The binder covers a largely helical surface of an ArsR/SmtB family transcription factor from Nocardia, where a loop bearing acidic residues leads into a helix rich in polar and basic side chains. The binder is an antibody Fv with a heavy and a light chain. Every structure here, and every verdict on whether a substitution strengthens, weakens or maintains binding, comes from computation rather than measurement.

Target sequence: MSERGVKGSDDDRVFKALASATRRRMLDALKAGSLTTGELCAQLPELDRTTVLQHLRVLEQAELVIGRKVGRERHLSLAPLPIKRIYDRWIGEYARAAVELLDELDSGT

Starting design: VH: EVKLVESGGGLVKPGGSLKLSCAASGFTFDEYAMSWVRQTPEKRLEWVATILDDATDAYSLDSVKGRFTFFRDNARNTLYLQMSSLRSEDTAMYFCSRRDDSQYFKYWGQGTLVTVSS VL: DVLMTQTPLSLPVGLGDQASISCRSSQSLDYSNGNTFLEWYLQKPGQSPKLLIYKVSNRASGVPDRFSGSGSGTDFTLKISRVEAEDLGVYYCFQSNSETPTFGGGTKLEIK

The two are predicted to dock like this:
């Protein structure tokens, strides 16, 4: 069974979503557990609700946040798998290279 | 000096298409959210869409979803609105505006007039 | 959607008089972070709208101190303490505390 979509396009969506300090703050707010939309807005007091919802849409389109409606509230949870895939493919590999470089710089001090 | 200049308005028939542009200068375009706001012939103002500084898509009115496509070209400092399936209720003066700090519309262009009429 | 109702629709005043414009929302604009994102704009004849007030009561840079905003919940007011000829035009309130941000219908300030 072939998968739909282009692999690089999925990665691009995640990278674009992570490229905003605001969206990274939103993800950090969700690390400790789920929040309602109202609770998330309360942690971003400089942003109006319309703007928070715009950023949230970007995070949901990247599959980094999952929303579940419970009654009249929407509960938001971090979905860490896309970040783990980026880490495994792009970051972990380069983190190893950076550790090796730091070891070289230390020995040459 | 901040400048926003809309263009591309005109007279079209219902069901037609039109592409609007907003040329920006005097600020670092890719650091700001940009919005489209329209003013009807009755002088009512209506927010249409906002594109975040780094986004490739827009948050927009439900009534224009699927008909209007919003783009920004940060390399050219230009905001675009591709309209299709135009209706008479889309007749308006279309302004682009810079949405500062997610709190207000700081700068506005002069607007470009779109008239949808048989 | 949040409906923003402005009253009056037209406000004739004498120069030097006080003017008061009301904006009422169909839902409370209070929310838990203590900020209410309610703005006032003036559109002079033949011009684009210009920002006067943001977050209910903060004057934008360059706006004279005769303009003041107040309110909470569903009821908001713009006051002009001494109307001048340059104040003529249409005043709009705007909220961005809901999913779809909305403008009020406008209040035309005119000299009698």
């Amino acid at each position: 069974m072939s998968e739909r979509g282009v692999k690089g396009s999925d990665d691009d969506r995640v990278f674009k979503a992570l490229a905003s300090a605001t969206r990274r703050r939103m993800l950090d707010a969700l690390k400790a557990g789920s929040l309602t939309t109202g609770e998330l807005c309360a942690q971003l007091p400089e942003l109006d609700r319309t703007t928070v919802l715009q950023h949230l849409r970007v995070l949901e389109q990247a599959e980094l946040v999952i929303g579940r409606k419970v009654g009249r509230e929407r509960h938001l949870s971090l979905a860490p798998l896309p970040i783990k895939r980026i880490y495994d493919r792009w970051i972990g590999e380069y983190a190893r290279a950076a550790v090796e470089l730091l070891d070289e710089l230390d020995s040459g001090t | 000096e901040v400048k926003l200049v809309e263009s591309g308005g005109g007279l079209v028939k219902p069901g037609g298409s039109l592409k609007l542009s907003c040329a920006a200068s005097g600020f670092t375009f890719d650091e700001y959210a940009m919005s489209w706001v329209r003013q009807t012939p009755e002088k009512r103002l209506e927010w249409v869409a906002t594109i975040l500084d780094d986004a490739t898509d827009a948050y927009s009115l439900d009534s224009v979803k699927g008909r209007f496509t919003f783009f920004r070209d940060n390399a050219r400092n230009t905001l675009y609105l591709q309209m299709s399936s135009l209706r008479s209720e889309d007749t308006a003066m279309y302004f682009c505006s810079r949405r500062d700090d997610s709190q207000y519309f700081k700068y506005w262009g002069q607007g470009t007039l779109v008239t949808v009429s048989s | 959607d949040v409906l923003m109702t402005q009253t009056p629709l037209s406000l004739p005043v004498g120069l030097g008089d006080q003017a008061s414009i009301s904006c009422r929302s169909s839902q409370s604009l209070d929310y838990s972070n203590g900020n209410t994102f309610l703005e006032w704009y003036l559109q002079k004849p033949g011009q684009s709208p210009k920002l006067l007030i943001y977050k209910v009561s903060n004057r934008a840079s360059g706006v004279p101190d005769r303009f003041s905003g107040s309110g909470s919940g569903t009821d908001f007011t713009l006051k002009i303490s001494r109307v001048e000829a340059e104040d003529l035009g249409v005043y709009y309130c705007f909220q961005s505390n809901s999913e779809t941000p909305t403008f009020g219908g406008g209040t035309k300030l005119e000299i009698k």

Numbering runs sequentially along each chain. Binder residues are marked heavy or light, and all others belong to the target. At the start, the loop from Pro45 to Asp48 meets light CDR1, light CDR3 and heavy CDR3, while heavy CDR2 lies along the following helix near Gln54 and reaches Arg23.

## Design 1: light 35

Serine goes in place of light Asn35, which hydrogen-bonds to the backbone of Pro45. Predicted binding is essentially unchanged, and the starting design remains the running best. Serine only grazes Pro45, but heavy Ser102 and light Phe37 pick up contacts with Glu46, perhaps offsetting the lost bond.

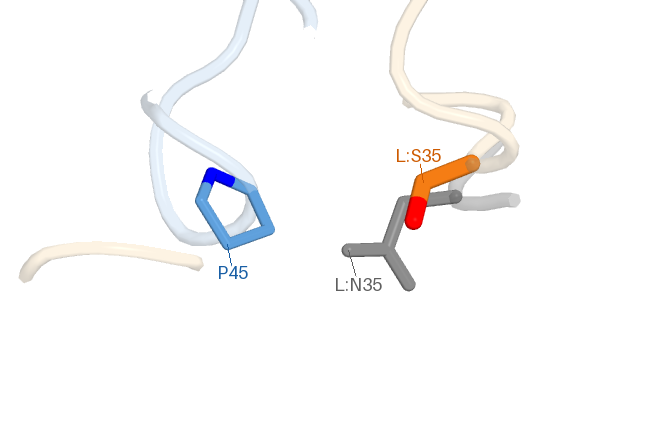
Serine (orange) in place of light Asn35 (gray), beside target Pro45 (blue). Throughout, dashed lines are the polar contacts of just the one model drawn; the text follows the consensus of the predictions, so the two can differ.

## Design 2: light 33, 96 and 97

This design has tyrosine in place of light Asn33, asparagine in place of light Ser96 and alanine in place of light Asn97. The serine hydrogen-bonds to Asp48 and, through its backbone, to Arg49 and Thr50; both original asparagines merely brush the target. The design comes out behind in the prediction. No reliable bound structure emerges, so disruption of the serine's bonds is only a possible cause.

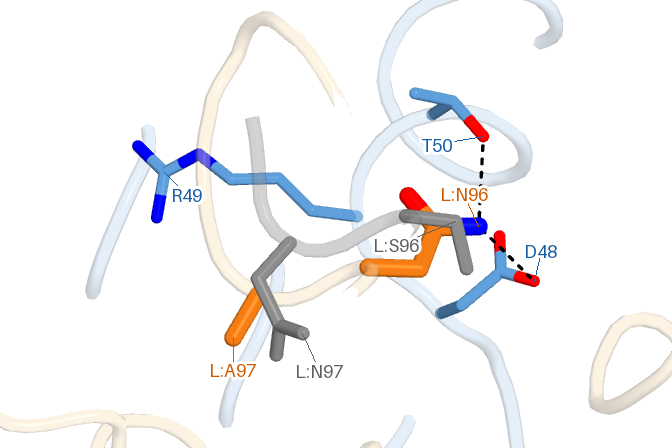
Asparagine in place of light Ser96 and alanine in place of light Asn97, near target Asp48, Arg49 and Thr50.

## Design 3: light 37, 96 and 99

Valine goes in place of light Phe37, which rests against Leu47 and Asp48. Threonine goes in place of both light Ser96, a partner of Asp48, and light Glu99, which touches Leu53. The predicted effect is strongly negative. The binder's placement is uncertain, and no single substitution can be blamed.

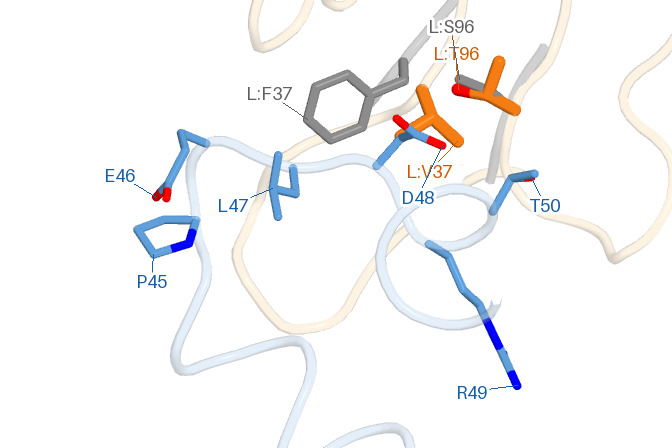
Threonine in place of light Ser96 and valine in place of light Phe37, with target Pro45 through Thr50.

## Design 4: light 37

The only substitution is isoleucine in place of light Phe37, the ring against Leu47 and Asp48. This design is predicted to bind much more weakly. It yields no dependable contacts to inspect, but since isoleucine is also hydrophobic, the ring's size or flat shape probably matters.

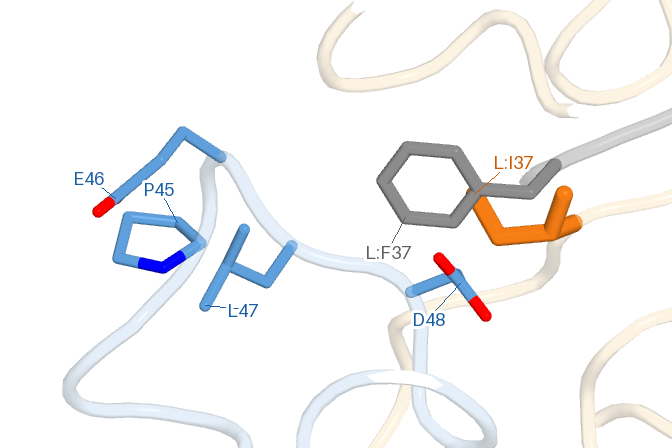
Isoleucine in place of light Phe37, with target Pro45 through Asp48.

## Design 5: heavy 104 and light 31

Threonine goes in place of heavy Tyr104, which has no lasting target contact, and glutamate in place of light Tyr31, which skims Leu47, Asp48 and Arg49. The pair comes out ahead in the prediction and becomes the running best.

Light Glu31 forms a salt bridge with Arg49, while heavy Thr104 just reaches Asp48. Elsewhere, heavy Asp57 gains a hydrogen bond to Gln54, a salt bridge with Arg57 and contact with Val58, and heavy Lys65 no longer sits near the like-charged Arg57. Better charge pairing is a plausible reason, though neither substitution is tested alone.

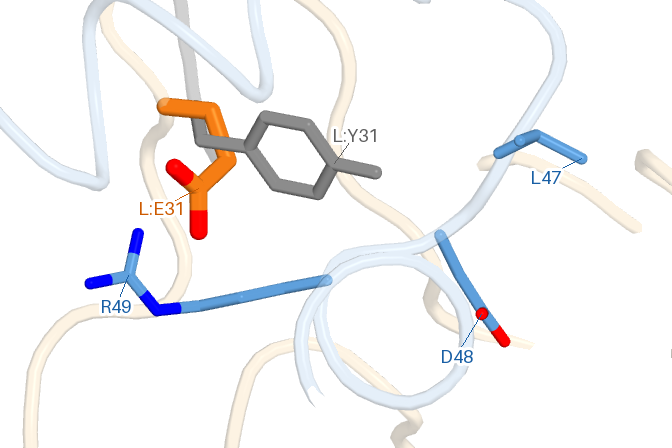
Glutamate in place of light Tyr31, with target Leu47, Asp48 and Arg49.

## Design 6: heavy 57 and light 97

Here tyrosine stands in place of heavy Asp57, which engages Gln54, Arg57 and Val58, and histidine in place of light Asn97, which grazes Arg49 and Thr50. The predicted effect is negative. The histidine hydrogen-bonds to Arg49 and Thr50, and the tyrosine reaches Lys16, Ala17 and Arg23. However, the aspartate's bonds disappear, along with neighboring contacts to Gln54, and these losses may outweigh the gains.

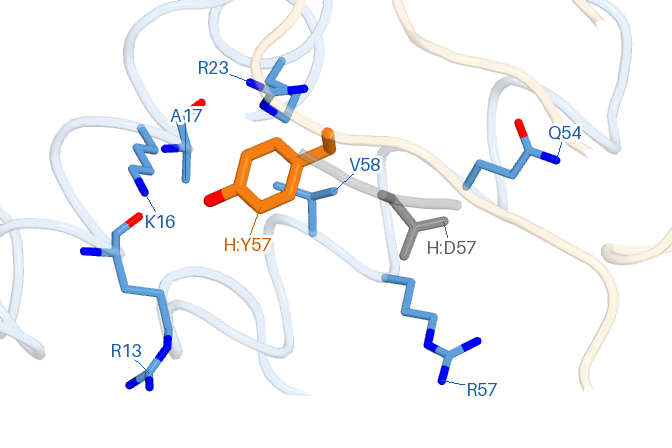
Tyrosine in place of heavy Asp57, with target residues including Lys16, Arg23, Gln54 and Arg57.

## Design 7: heavy 56, 57 and 101

Serine goes in place of heavy Thr56, phenylalanine in place of heavy Asp57 and lysine in place of heavy Asp101. The old residues respectively hydrogen-bond to Arg23, pair with Arg57 and lean on Glu46. The design falls far behind in the prediction. Its bound arrangement is unresolved, though removing two acids and adding a base could suit this arginine-bearing surface poorly.

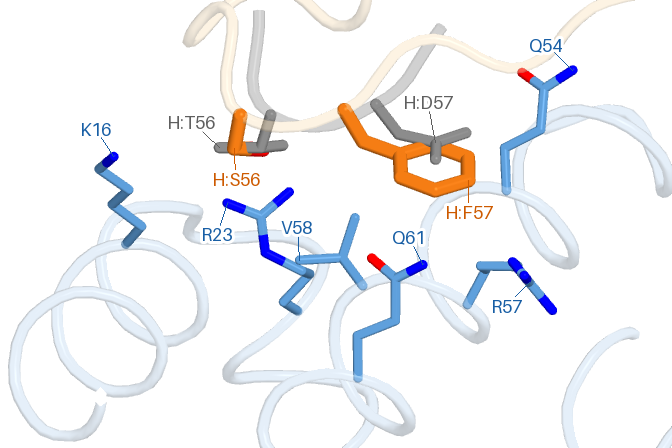
Phenylalanine in place of heavy Asp57 and serine in place of heavy Thr56, near target Arg23, Gln54, Arg57 and Val58.

## Design 8: light 32 and 37

This design carries glutamate in place of light Ser32, which scarcely meets Ala42, and histidine in place of light Phe37, which lies against Leu47 and Asp48. Much weaker binding is predicted, with no trustworthy structure to explain it. A smaller, more polar ring may replace phenylalanine poorly, but the glutamate could also contribute.

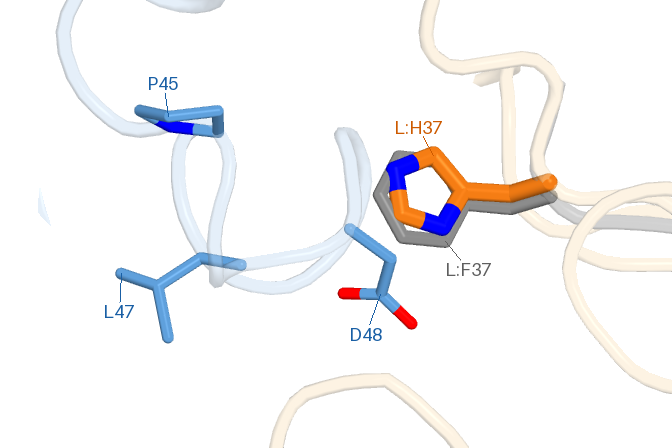
Histidine in place of light Phe37, with target Pro45, Leu47 and Asp48.

## Design 9: heavy 57

Histidine alone goes in place of heavy Asp57, the partner of Gln54 and Arg57. The predicted effect is large and negative. Histidine touches Lys16 and Val58 but makes neither of the aspartate's bonds. Heavy Lys65 again lies near Arg57, and heavy Thr56 loses its bond to Arg23. This isolated substitution suggests that a small acid here helps seat the whole loop.

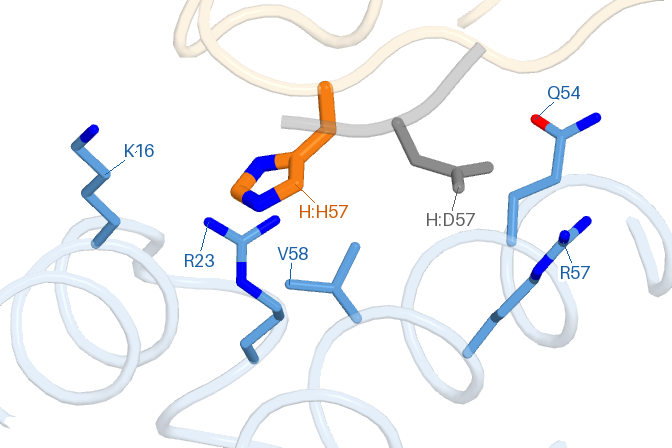
Histidine in place of heavy Asp57, with target Lys16, Arg23, Gln54, Arg57 and Val58.

## Design 10: heavy 99

Histidine goes in place of heavy Arg99, which forms a salt bridge with Asp48 and a hydrogen bond with Thr51. The design is predicted to bind more tightly and becomes the running best.

Histidine hydrogen-bonds to both residues and nestles against Asp48 and target Thr50. Heavy Ala33 now meets Thr51, heavy Thr50 meets target Thr50, and heavy Asp101 gains a backbone bond with Glu46. Some contacts lapse, including that of light Phe37 with Leu47. The shorter side chain probably lets the heavy chain settle closer while keeping its polar partners.

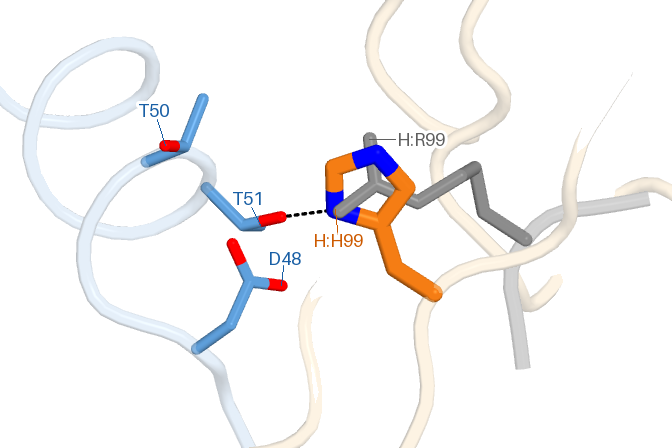
Histidine in place of heavy Arg99, with target Asp48, Thr50 and Thr51.

## Design 11: heavy 58 and 59, light 97

Threonine goes in place of heavy Ala58, serine in place of heavy Tyr59 and histidine in place of light Asn97. The alanine brushes Gln54, the tyrosine lies against Gln54 and Arg57, and the asparagine's backbone bonds to Arg49. The predicted effect is positive, and all three join the running best.

The serine retains contact with Gln54, the histidine keeps the backbone bond, and the threonine remains peripheral. The gains lie elsewhere: heavy Leu52 reaches Thr51, and heavy Asp57 and heavy Ser102 add backbone bonds to Gln54 and Pro45, respectively. Removing the bulky tyrosine may allow a closer fit, but the credit cannot be divided.

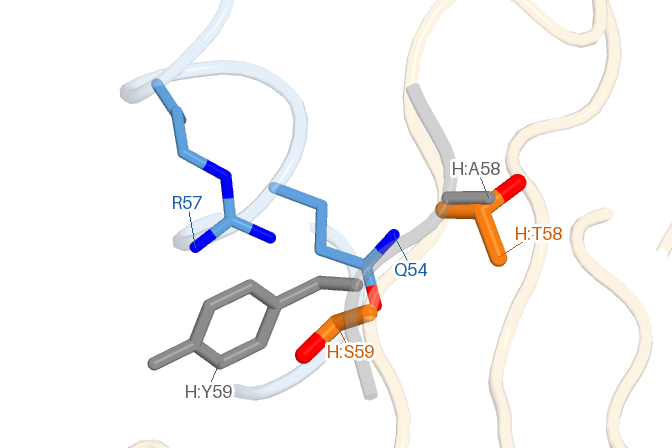
Serine in place of heavy Tyr59 and threonine in place of heavy Ala58, with target Gln54 and Arg57.

## Design 12: heavy 56 and 57

Isoleucine stands in place of heavy Thr56, which bonds to Arg23, and asparagine in place of heavy Asp57, which bonds to Gln54 and Arg57. The prediction puts this design behind. Isoleucine touches Lys16, Arg23 and Val58 without the hydrogen bond. Asparagine keeps the backbone bond to Gln54 but loses the side-chain bond and the salt bridge. The added packing apparently does not repay these polar losses.

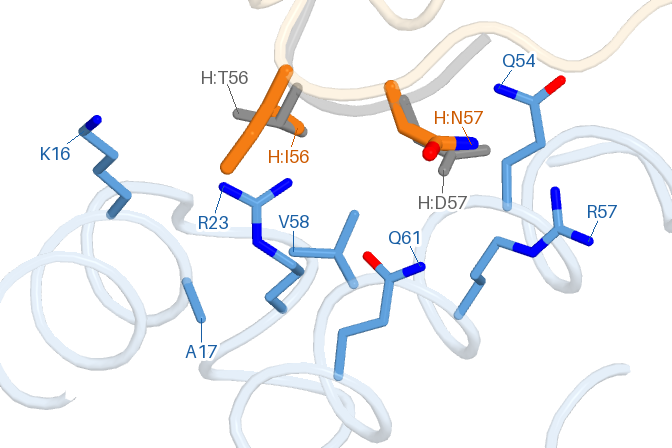
Asparagine in place of heavy Asp57 and isoleucine in place of heavy Thr56, near target Lys16, Arg23, Gln54 and Arg57.

## Design 13: heavy 52

Serine goes in place of heavy Leu52, which sits against Thr51, Gln54 and His55. Binding is predicted to be far weaker. The complex cannot be placed with any certainty, but serine is probably too small and polar to cover this stretch of helix.

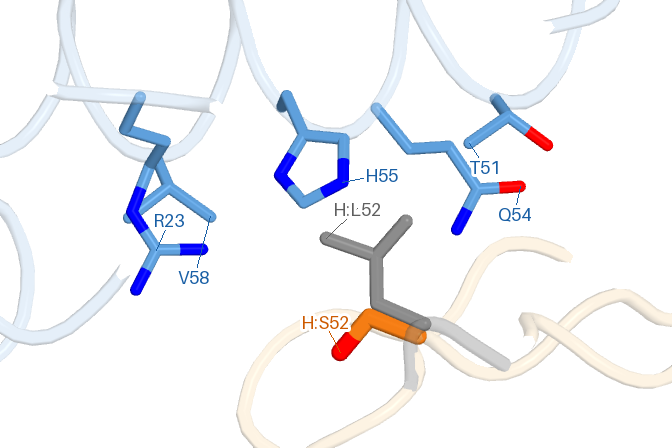
Serine in place of heavy Leu52, overlaid on the earlier design's pose, near target Thr51, Gln54 and His55.

## Design 14: heavy 57 and 102

Phenylalanine goes in place of heavy Asp57, the partner of Gln54 and Arg57, and glutamine in place of heavy Ser102, which bonds to the backbones of Pro45 and Leu47. The predicted effect is sharply negative. The ring lies along Gln54, Arg57, Val58 and Gln61 without polar bonds, and of the serine's bonds glutamine keeps only the backbone link to Leu47. Either loss could be responsible, despite a new salt bridge from light Glu99 to Arg57.

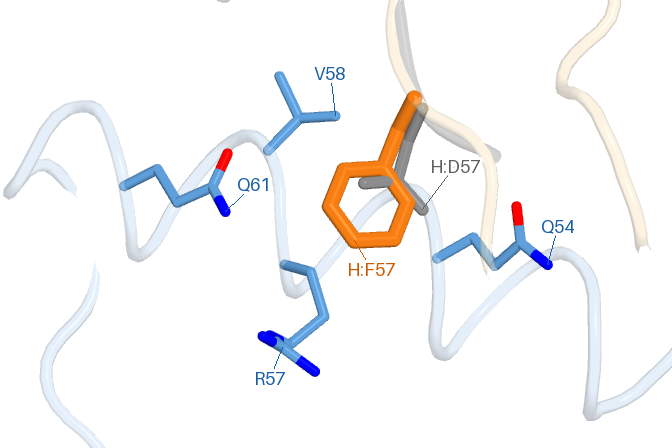
Phenylalanine in place of heavy Asp57, with target Gln54, Arg57, Val58 and Gln61.

## Design 15: heavy 52 and 59, light 37

This design has valine in place of heavy Leu52, threonine in place of heavy Ser59 and arginine in place of light Phe37. The leucine covers Thr51, Gln54 and His55, the serine touches Gln54, and the ring now rests on Cys41 and Arg49. It comes out far behind in the prediction.

Threonine adds hydrogen bonds to Gln54 and Arg57, but valine misses Thr51, and arginine contacts Pro45 and Asp48 instead of the ring's partners. Lost packing is a likely cause, consistent with designs 4 and 13.

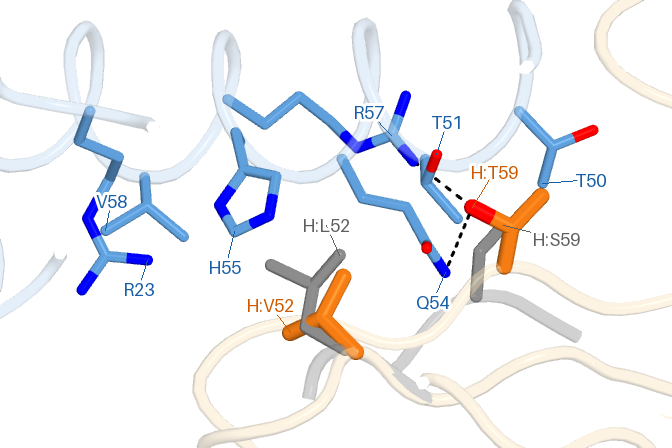
Valine in place of heavy Leu52 and threonine in place of heavy Ser59, near target Thr51, Gln54, His55 and Arg57.

## What this target wants

Design 11 is the overall best and is predicted to bind far more tightly than the start. It carries heavy Thr58, heavy Ser59, heavy His99, heavy Thr104, light Glu31 and light His97.

Final sequence: VH: EVKLVESGGGLVKPGGSLKLSCAASGFTFDEYAMSWVRQTPEKRLEWVATILDDATDTSSLDSVKGRFTFFRDNARNTLYLQMSSLRSEDTAMYFCSRHDDSQTFKYWGQGTLVTVSS VL: DVLMTQTPLSLPVGLGDQASISCRSSQSLDESNGNTFLEWYLQKPGQSPKLLIYKVSNRASGVPDRFSGSGSGTDFTLKISRVEAEDLGVYYCFQSHSETPTFGGGTKLEIK

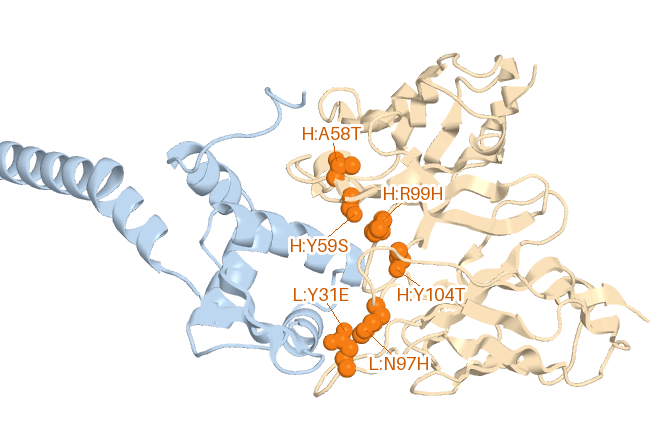
The final complex, with the target pale blue, the binder pale orange and side chains that differ from the start as orange spheres.

The predictions favor acids facing the target's arginines: heavy Asp57 at Arg57, light Glu31 at Arg49 and heavy Asp54 at Arg23. The evidence is strongest for the first, since the second arrives with another substitution and the third is never varied. They also favor leucine at heavy 52 against the helix, phenylalanine at light 37, and a compact hydrogen-bonding histidine at heavy 99 beside Asp48 and Thr51. Small hydroxyl side chains at heavy 56 and heavy 102 supply modelled bonds to Arg23 and the loop backbone, though neither is tested alone.

The predictions argue against shrinking heavy Leu52, replacing light Phe37, or trading heavy Asp57 for a ring or a neutral amide. Every design that does so falls behind, even when it adds contacts elsewhere.